Engineer: The target is an alpha/beta hydrolase fold-3 domain-containing protein from the NPAAA clade.

Target sequence: MSNKVTLPMRRHNPINHLNACLRAVEVVNELEPIKIQGLILRQPFFGGKERTESELRLVNDRIVPLCVTDLMWELALPIGADRDHEYCNLRVGNGLEKLEKIRDVGWKVLVSGNDGDPMVDREKELAQLMEENGVHVVKDFEEGSHAIEYSDPLKSKKLIELIKGFIS

Starting binder: ELEFFFSLEPLDDKKYLLIVTFDFAFPDDDGGDGFPFFFFSSVFIVIENNSKDKRKVPRKLNRLRQIFMEYFRERVEHR

Analyst: All structures and binding effects here are computed predictions, not measurements.

Engineer: The first step puts p.Phe5Thr and p.Ser41Tyr into the binder. Phe5 rests on target Lys4, and Ser41 hydrogen-bonds to target His17 and Gln43. What happens?

Analyst: The modelled interaction gets much weaker, so the start remains the running best. Thr5 only grazes the target. Tyr41 presses against target His17, Gln43 and Pro44 without serine's hydrogen bonds, and binder Phe37 loses contacts. The ring may crowd a small polar site, though neither substitution is isolated.

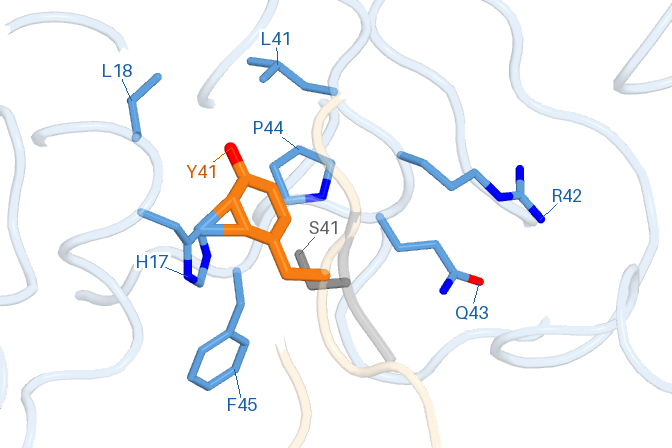
Binder p.Ser41Tyr near target His17, Gln43 and Pro44, with the old side chain gray, the new one orange and target residues blue. Here and below, any dashes link polar atoms that lie close in one sampled model; a bond that most other predictions lack is treated as absent in the text.

Engineer: Next are p.Leu11Val, p.Val43Ile, p.Lys60Asn and p.Leu61Asp. Leu11 touches target Ile167, Val43 meets target His17, Cys21 and Leu41, and the helix residues Lys60 and Leu61 cover target Ile34.

Analyst: This design falls far behind in the prediction, with no reliable placement to inspect. Aspartate beside a hydrophobic isoleucine is a plausible cost, but that is only an inference.

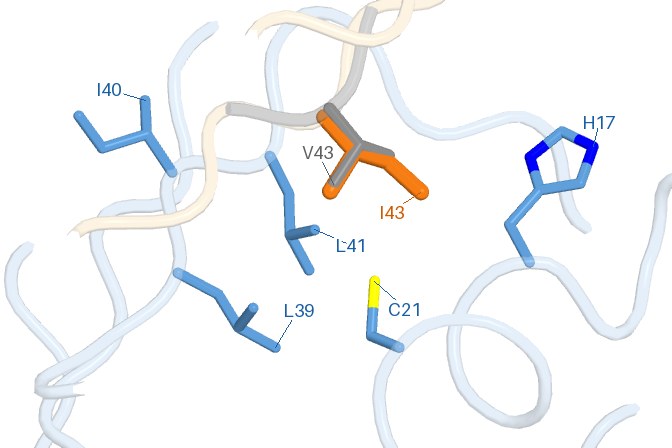
Binder p.Val43Ile with target His17, Cys21 and Leu41.

Engineer: What about p.Phe26Ile with p.Val46Ile? Phe26 skims target Val68. Val46, in the third strand, pairs its backbone with target Gln37 and Gly38 and touches target Ile40 and Ile167.

Analyst: The pair is predicted to be beneficial and becomes the running best. Ile46 keeps the pairing and also reaches target Phe166, while Ile26 brushes target Val68 and Leu71. The extra methyl at 46 probably fills hydrophobic space while retaining the branched shape that suits strands, although either substitution could contribute.

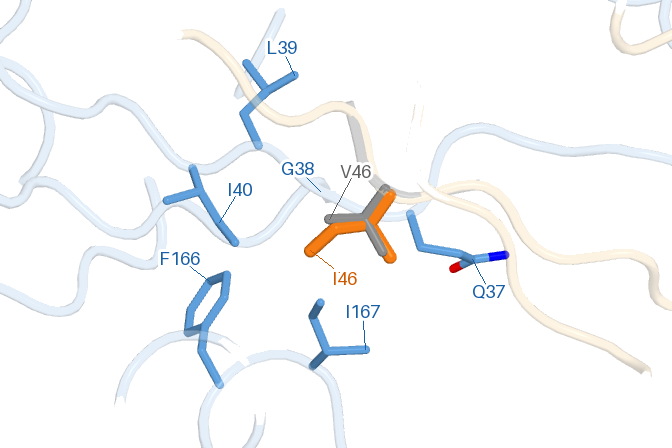
Binder p.Val46Ile among target Ile40, Phe166 and Ile167.

Engineer: Now p.Phe4His, p.Phe22Ile, p.Lys60Arg and p.Glu74Asp. On the target, Phe4 pairs with Val5 and touches Leu7, Phe22 meets Ile15 and Met72, Lys60 bonds to Glu30's backbone, and Glu74 forms a salt bridge with Arg23.

Analyst: The result is inferior by the score. His4 loses the strand pairing, Ile22 moves to target His17, and Asp74 switches to target Arg11. Arg60 retains lysine's contacts, so the cost more likely lies elsewhere.

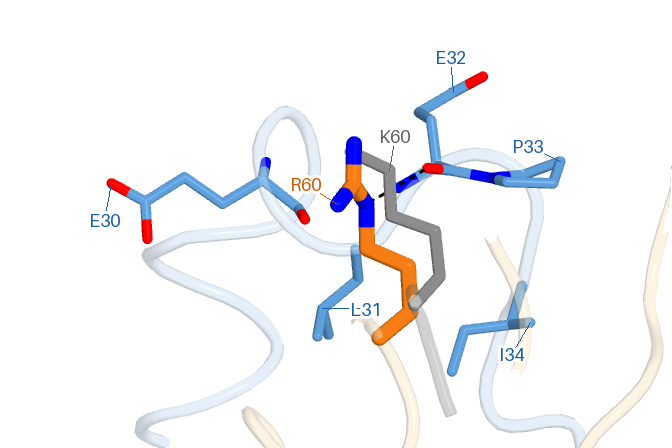
Binder p.Lys60Arg beside target Glu30, Glu32 and Ile34.

Engineer: And p.Asn50Lys with p.Arg73Lys? Asn50, in a loop, makes a backbone bond to target Pro33, and Arg73 has no lasting partner.

Analyst: They are predicted to be neutral and are not kept. Lys50 preserves the bond and leans on target Lys35, while Lys73 skims target Val5 and Leu7. These additions seem too peripheral to matter.

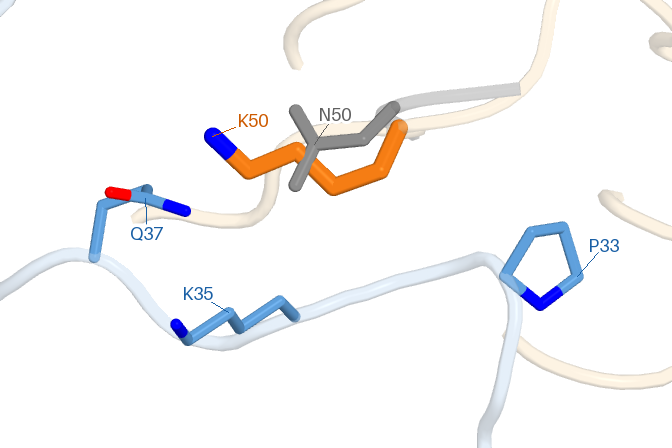
Binder p.Asn50Lys near target Pro33 and Lys35.

Engineer: Consider p.Tyr71Asn and p.Val76Trp in the helix. Tyr71 lies against target Asn19 and Ala20, and Val76 against target Leu7 and Pro8.

Analyst: The modelled interaction hardly changes. Asn71 keeps the same neighbours, suggesting the ring is dispensable, and Trp76 trades target Leu7 for Arg11.

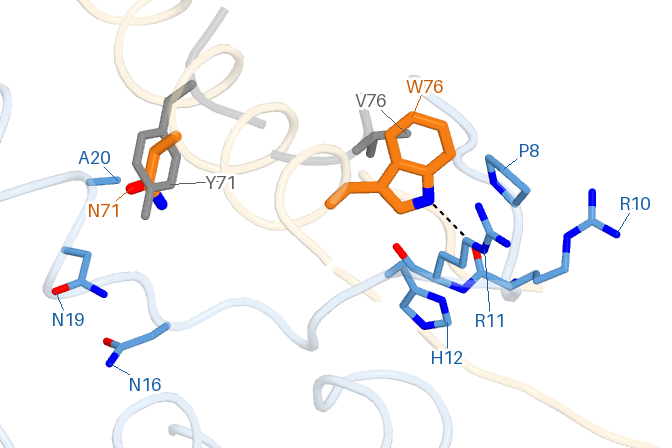
Binder p.Val76Trp and p.Tyr71Asn with target Pro8, Arg11, Asn19 and Ala20.

Engineer: This step combines p.Ser42Gln and p.Val76Asp. Ser42 pairs its backbone with target Arg42, and Val76 again starts on target Leu7 and Pro8.

Analyst: It comes out level in the prediction. Gln42 holds the pairing and adds side-chain contact with target Arg42, while Asp76 lets go of the target. Position 76 apparently contributes little.

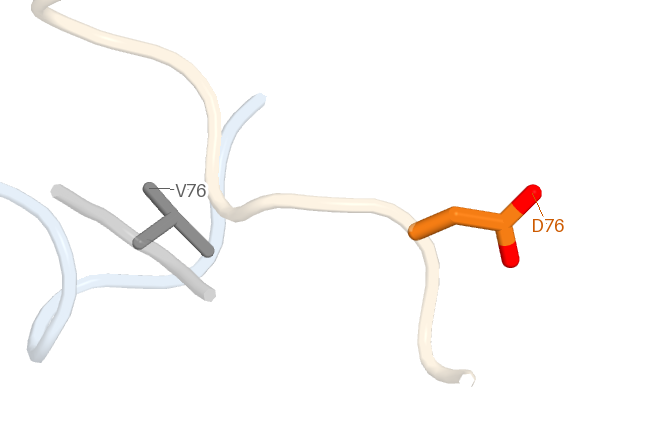
Binder p.Val76Asp, with the old binder overlaid on the new pose and no target residue near enough to draw.

Engineer: How do p.Phe35Arg and p.Ile67Leu fare? Phe35, in a loop, touches target Arg62, and Ile67 touches target Arg23.

Analyst: The score shows no clear difference. Leu67 shifts to target Val27, and Arg35 sits near the like charge of target Arg62. A flexible loop may accommodate that repulsion.

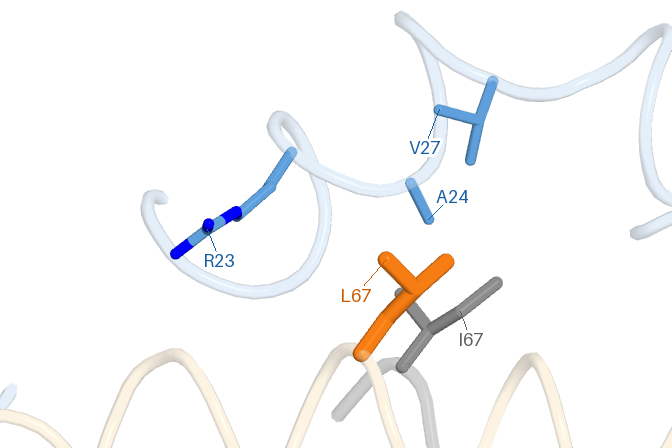
Binder p.Ile67Leu beside target Arg23, Ala24 and Val27.

Engineer: Take p.Glu3Gln, p.Phe6Met, p.Phe39Asp and p.Ile46Val. On the target, Glu3 forms a salt bridge with Lys4, Phe6 pairs with Asn3, Phe39 nestles among Phe45, Val64, Met72, Met119 and His146, and Ile46 reaches Phe166.

Analyst: That design is predicted to bind far worse. Gln3 still hydrogen-bonds to target Lys4 and Met6 stays paired, but Val46 loses target Phe166. Asp39 leaves the hydrophobic pocket and approaches target Glu149, another negative charge. That looks like the main cost, though it is not isolated.

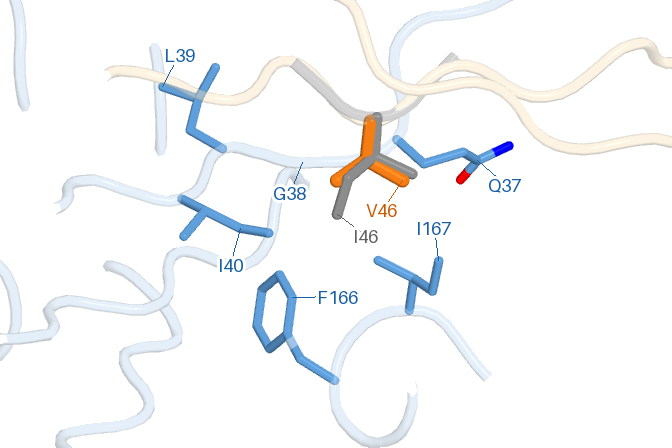
Binder p.Ile46Val with target Ile40, Phe166 and Ile167.

Engineer: What of p.Phe5Ala and p.Tyr71Glu? Phe5 rests on target Lys4, and Tyr71 on target Asn19 and Ala20.

Analyst: Their predicted effect is neutral. Glu71 keeps those neighbours, and Ala5 makes only faint contact as the first strand gains backbone bonds. Since the ring at 5 seems expendable, suspicion for the first step's loss falls more on Tyr41.

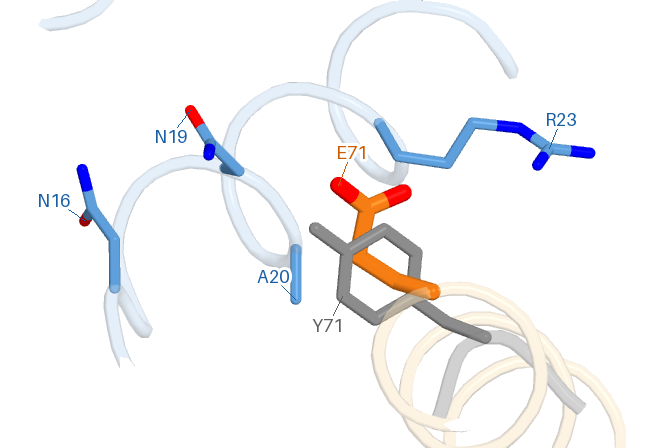
Binder p.Tyr71Glu near target Asn19, Ala20 and Arg23.

Engineer: Next come p.Phe4Tyr, p.Phe6Ile, p.Ile47Tyr and p.Glu48Lys. Phe4, Phe6 and Glu48 pair with target Val5, Asn3 and Lys35 respectively, and Ile47 touches target Ile34.

Analyst: The set is predicted to be strongly deleterious, and the complex is too uncertain for contacts to explain why. Altering both the first and third strands may disturb their pairing with the target.

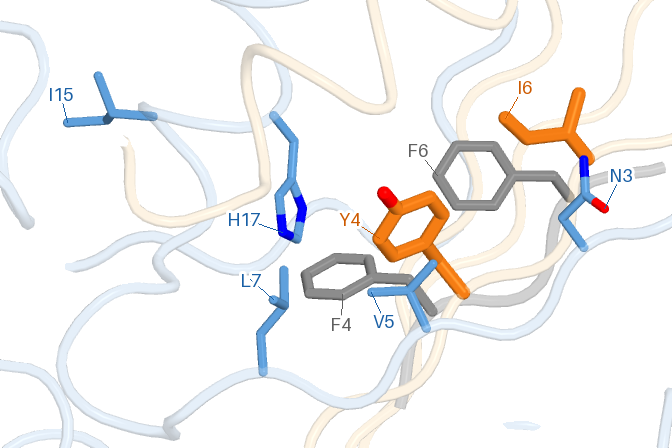
Binder p.Phe4Tyr and p.Phe6Ile with target Asn3, Val5 and Leu7.

Engineer: And p.Glu3Arg with p.Phe39Pro? Glu3 has its salt bridge to target Lys4, and Phe39 fills the pocket around target Phe45 and Met119.

Analyst: The modelled interaction gets weaker. Arg3 gives up the bridge and lies on target Thr6. Pro39 moves to target Ala147 and Tyr150, binder Phe40 takes over part of the pocket, and binder Phe37 loses contacts. Proline, a poor strand residue, probably distorts this segment, though the lost bridge may also count.

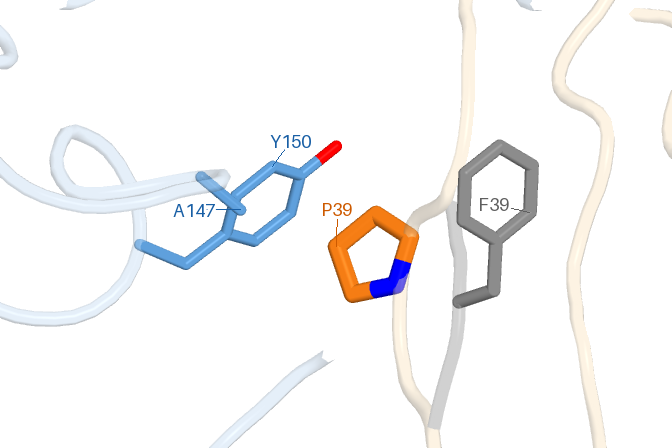
Binder p.Phe39Pro near target Ala147 and Tyr150, with the old binder overlaid on the new pose.

Engineer: Here p.Glu3Arg joins p.Phe4Leu, p.Phe37Met and p.Val57Thr. On the target, Glu3 meets Lys4, Phe4 meets Val5 and Leu7, Phe37 spans Arg62, Ile63, Pro65 and Val68, and Val57 touches Ile34.

Analyst: It comes out behind in the prediction. Leu4 stays paired, but Arg3 faces the positive target Lys4, Met37 retains only target Pro65 and Val68, and Thr57 disengages. Repulsion and thinner hydrophobic cover may add up.

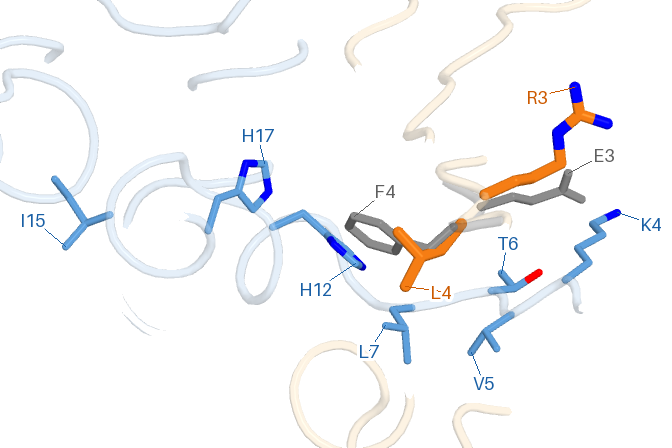
Binder p.Phe4Leu and p.Glu3Arg with target Lys4, Val5 and Leu7.

Engineer: What about p.Met69Asp and p.Arg79Asn? Neither old residue holds a steady contact in the running best.

Analyst: Predicted binding is essentially unchanged. Asp69 remains free and terminal Asn79 touches target Arg11, so both positions seem marginal.

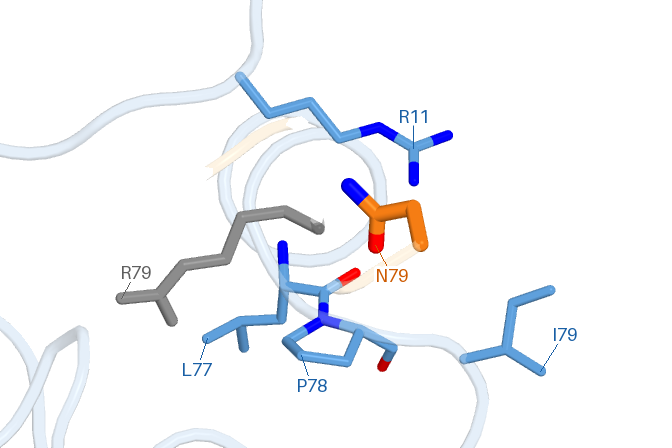
Binder p.Arg79Asn near target Arg11 and Pro78, with the old binder overlaid on the new pose.

Engineer: Now p.Thr21Arg, p.Phe39Leu, p.Phe40Ile and p.Asn50Lys. Thr21 grazes target Tyr150, Phe39 occupies its pocket, Phe40 touches target Ala147 and Tyr150, and Asn50 bonds to target Pro33.

Analyst: This design is superior by the score, and all four substitutions enter the running best. Arg21 lies against target Tyr150, possibly a favorable meeting of cation and aromatic ring. Leu39 stays with target Phe45, Val64 and Met119, unlike aspartate or proline, suggesting the pocket needs hydrophobic bulk but no ring. Ile40 preserves its predecessor's contacts, and Lys50 again touches target Lys35. No single substitution can be credited.

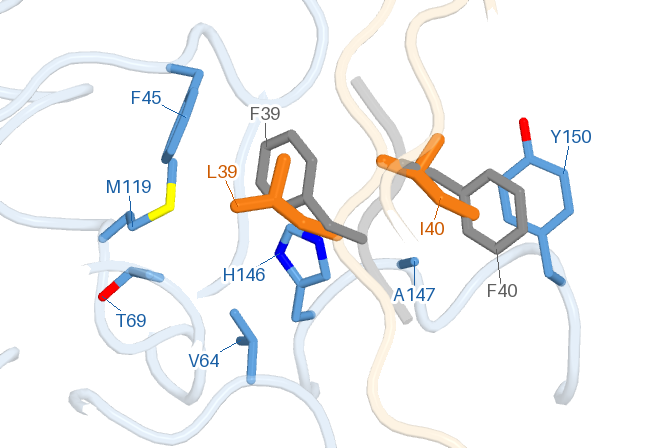
Binder p.Phe39Leu and p.Phe40Ile among target Phe45, Val64, Met119 and Tyr150.

Engineer: How about p.Glu1Met and p.Ser42Thr? Glu1 has no stable partner, and Ser42 pairs with target Arg42.

Analyst: The prediction is a tie, so neither is kept. Met1 brushes target Thr6 and Thr42 stays paired. As with glutamine, the backbone at 42 seems to do the work.

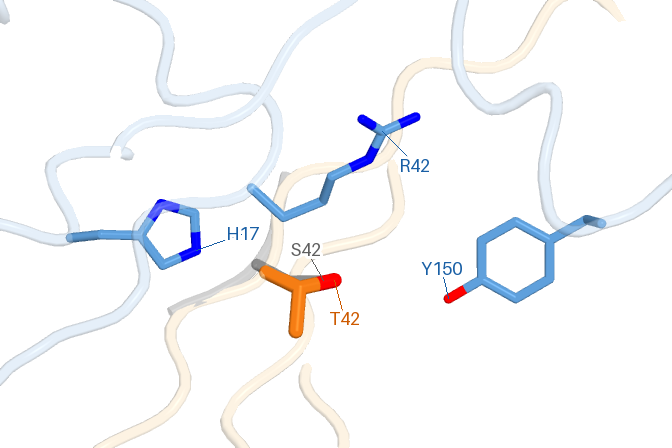
Binder p.Ser42Thr with target His17, Arg42 and Tyr150.

Engineer: Then p.Arg21Tyr and p.Ile46Met. Arg21 rests on target Tyr150, and Ile46 contacts target Gln37, Gly38, Ile40, Phe166 and Ile167.

Analyst: Together they are predicted to bind worse. Tyr21 loses hold of the target. Met46 keeps its backbone bonds but no longer rests against target Gln37 or Ile40, perhaps because it lacks a branch. Either loss could be responsible.

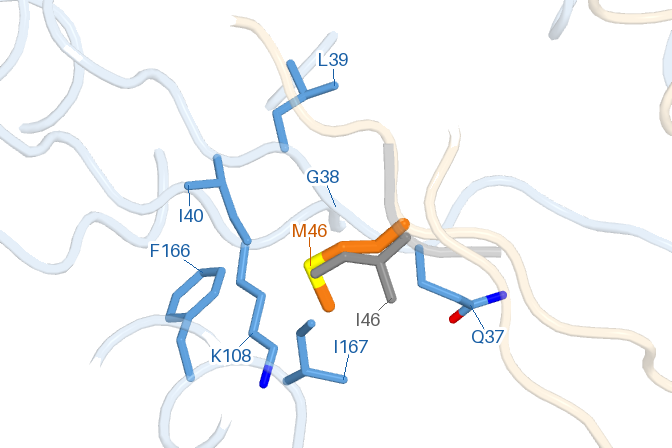
Binder p.Ile46Met near target Gln37, Ile40 and Phe166.

Engineer: What follows from p.Leu17Glu, p.Phe68Glu, p.Tyr71His and p.Glu74Arg? On the target, Leu17 touches Ile167, Phe68 covers Ala20 and Cys21, Tyr71 meets Asn19 and Ala20, and Glu74 forms a salt bridge with Arg23.

Analyst: The modelled interaction gets far weaker, and the binder shifts. Glu17 and Arg74 disengage, while Glu68 and His71 turn to target Arg23. Position 71 tolerates other polar residues, so the likelier costs are charges replacing hydrophobic side chains at 17 and 68, and the charge reversal at 74.

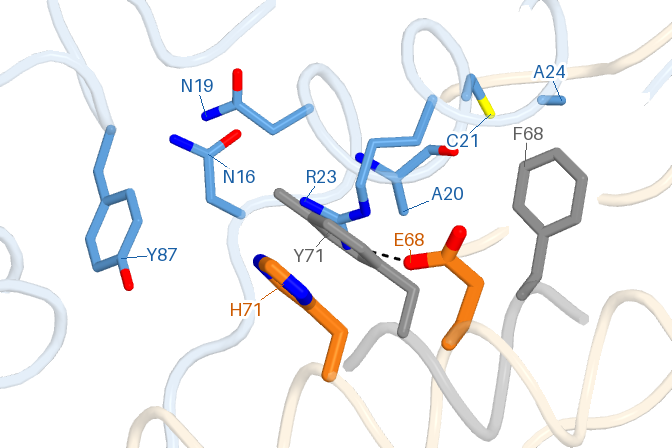
Binder p.Tyr71His and p.Phe68Glu with target Ala20, Cys21 and Arg23.

Engineer: Which design is best overall?

Analyst: The one carrying p.Thr21Arg, p.Phe26Ile, p.Phe39Leu, p.Phe40Ile, p.Val46Ile and p.Asn50Lys. It is predicted to bind better than the start, with a confidently modelled interface.

Final binder: ELEFFFSLEPLDDKKYLLIVRFDFAIPDDDGGDGFPFFLISSVFIIIENKSKDKRKVPRKLNRLRQIFMEYFRERVEHR

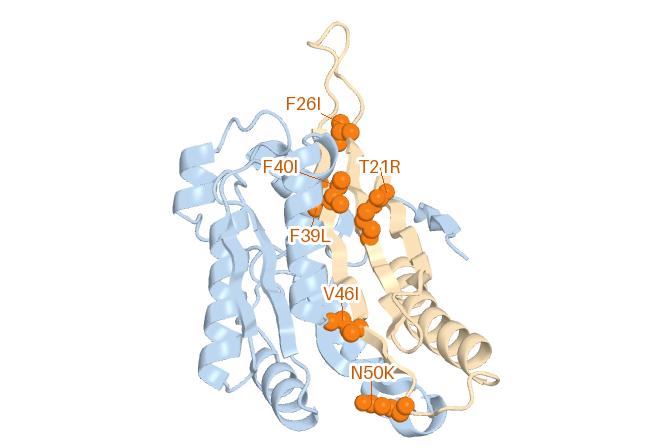
The final complex, with the target pale blue, the binder pale orange and side chains that differ from the start as orange spheres.

Engineer: So what does this target want from a binder?

Analyst: The predictions favor a binder strand that pairs with target residues 35 to 42 and supplies well-fitted hydrophobic side chains. That means leucine or phenylalanine at binder 39 for the pocket at target Phe45, and isoleucine at 46 for target Ile40, Phe166 and Ile167. The best design also keeps a small polar Ser41, places Arg21 on target Tyr150, and retains Phe4 and Phe37 as flanking contacts. Its helix covers target Ile34 with Val57 and Leu61, and target Ala20 and Cys21 with Phe68.

Acidic residues at binder 3 and 74 appear to suit target Lys4 and Arg23, while 42, 71 and 76 tolerate variety. The predictions disfavor aspartate or proline at 39, tyrosine at 41, and charges at hydrophobic sites such as 17, 61 and 68. Since every step combines substitutions, each of these preferences remains an inference.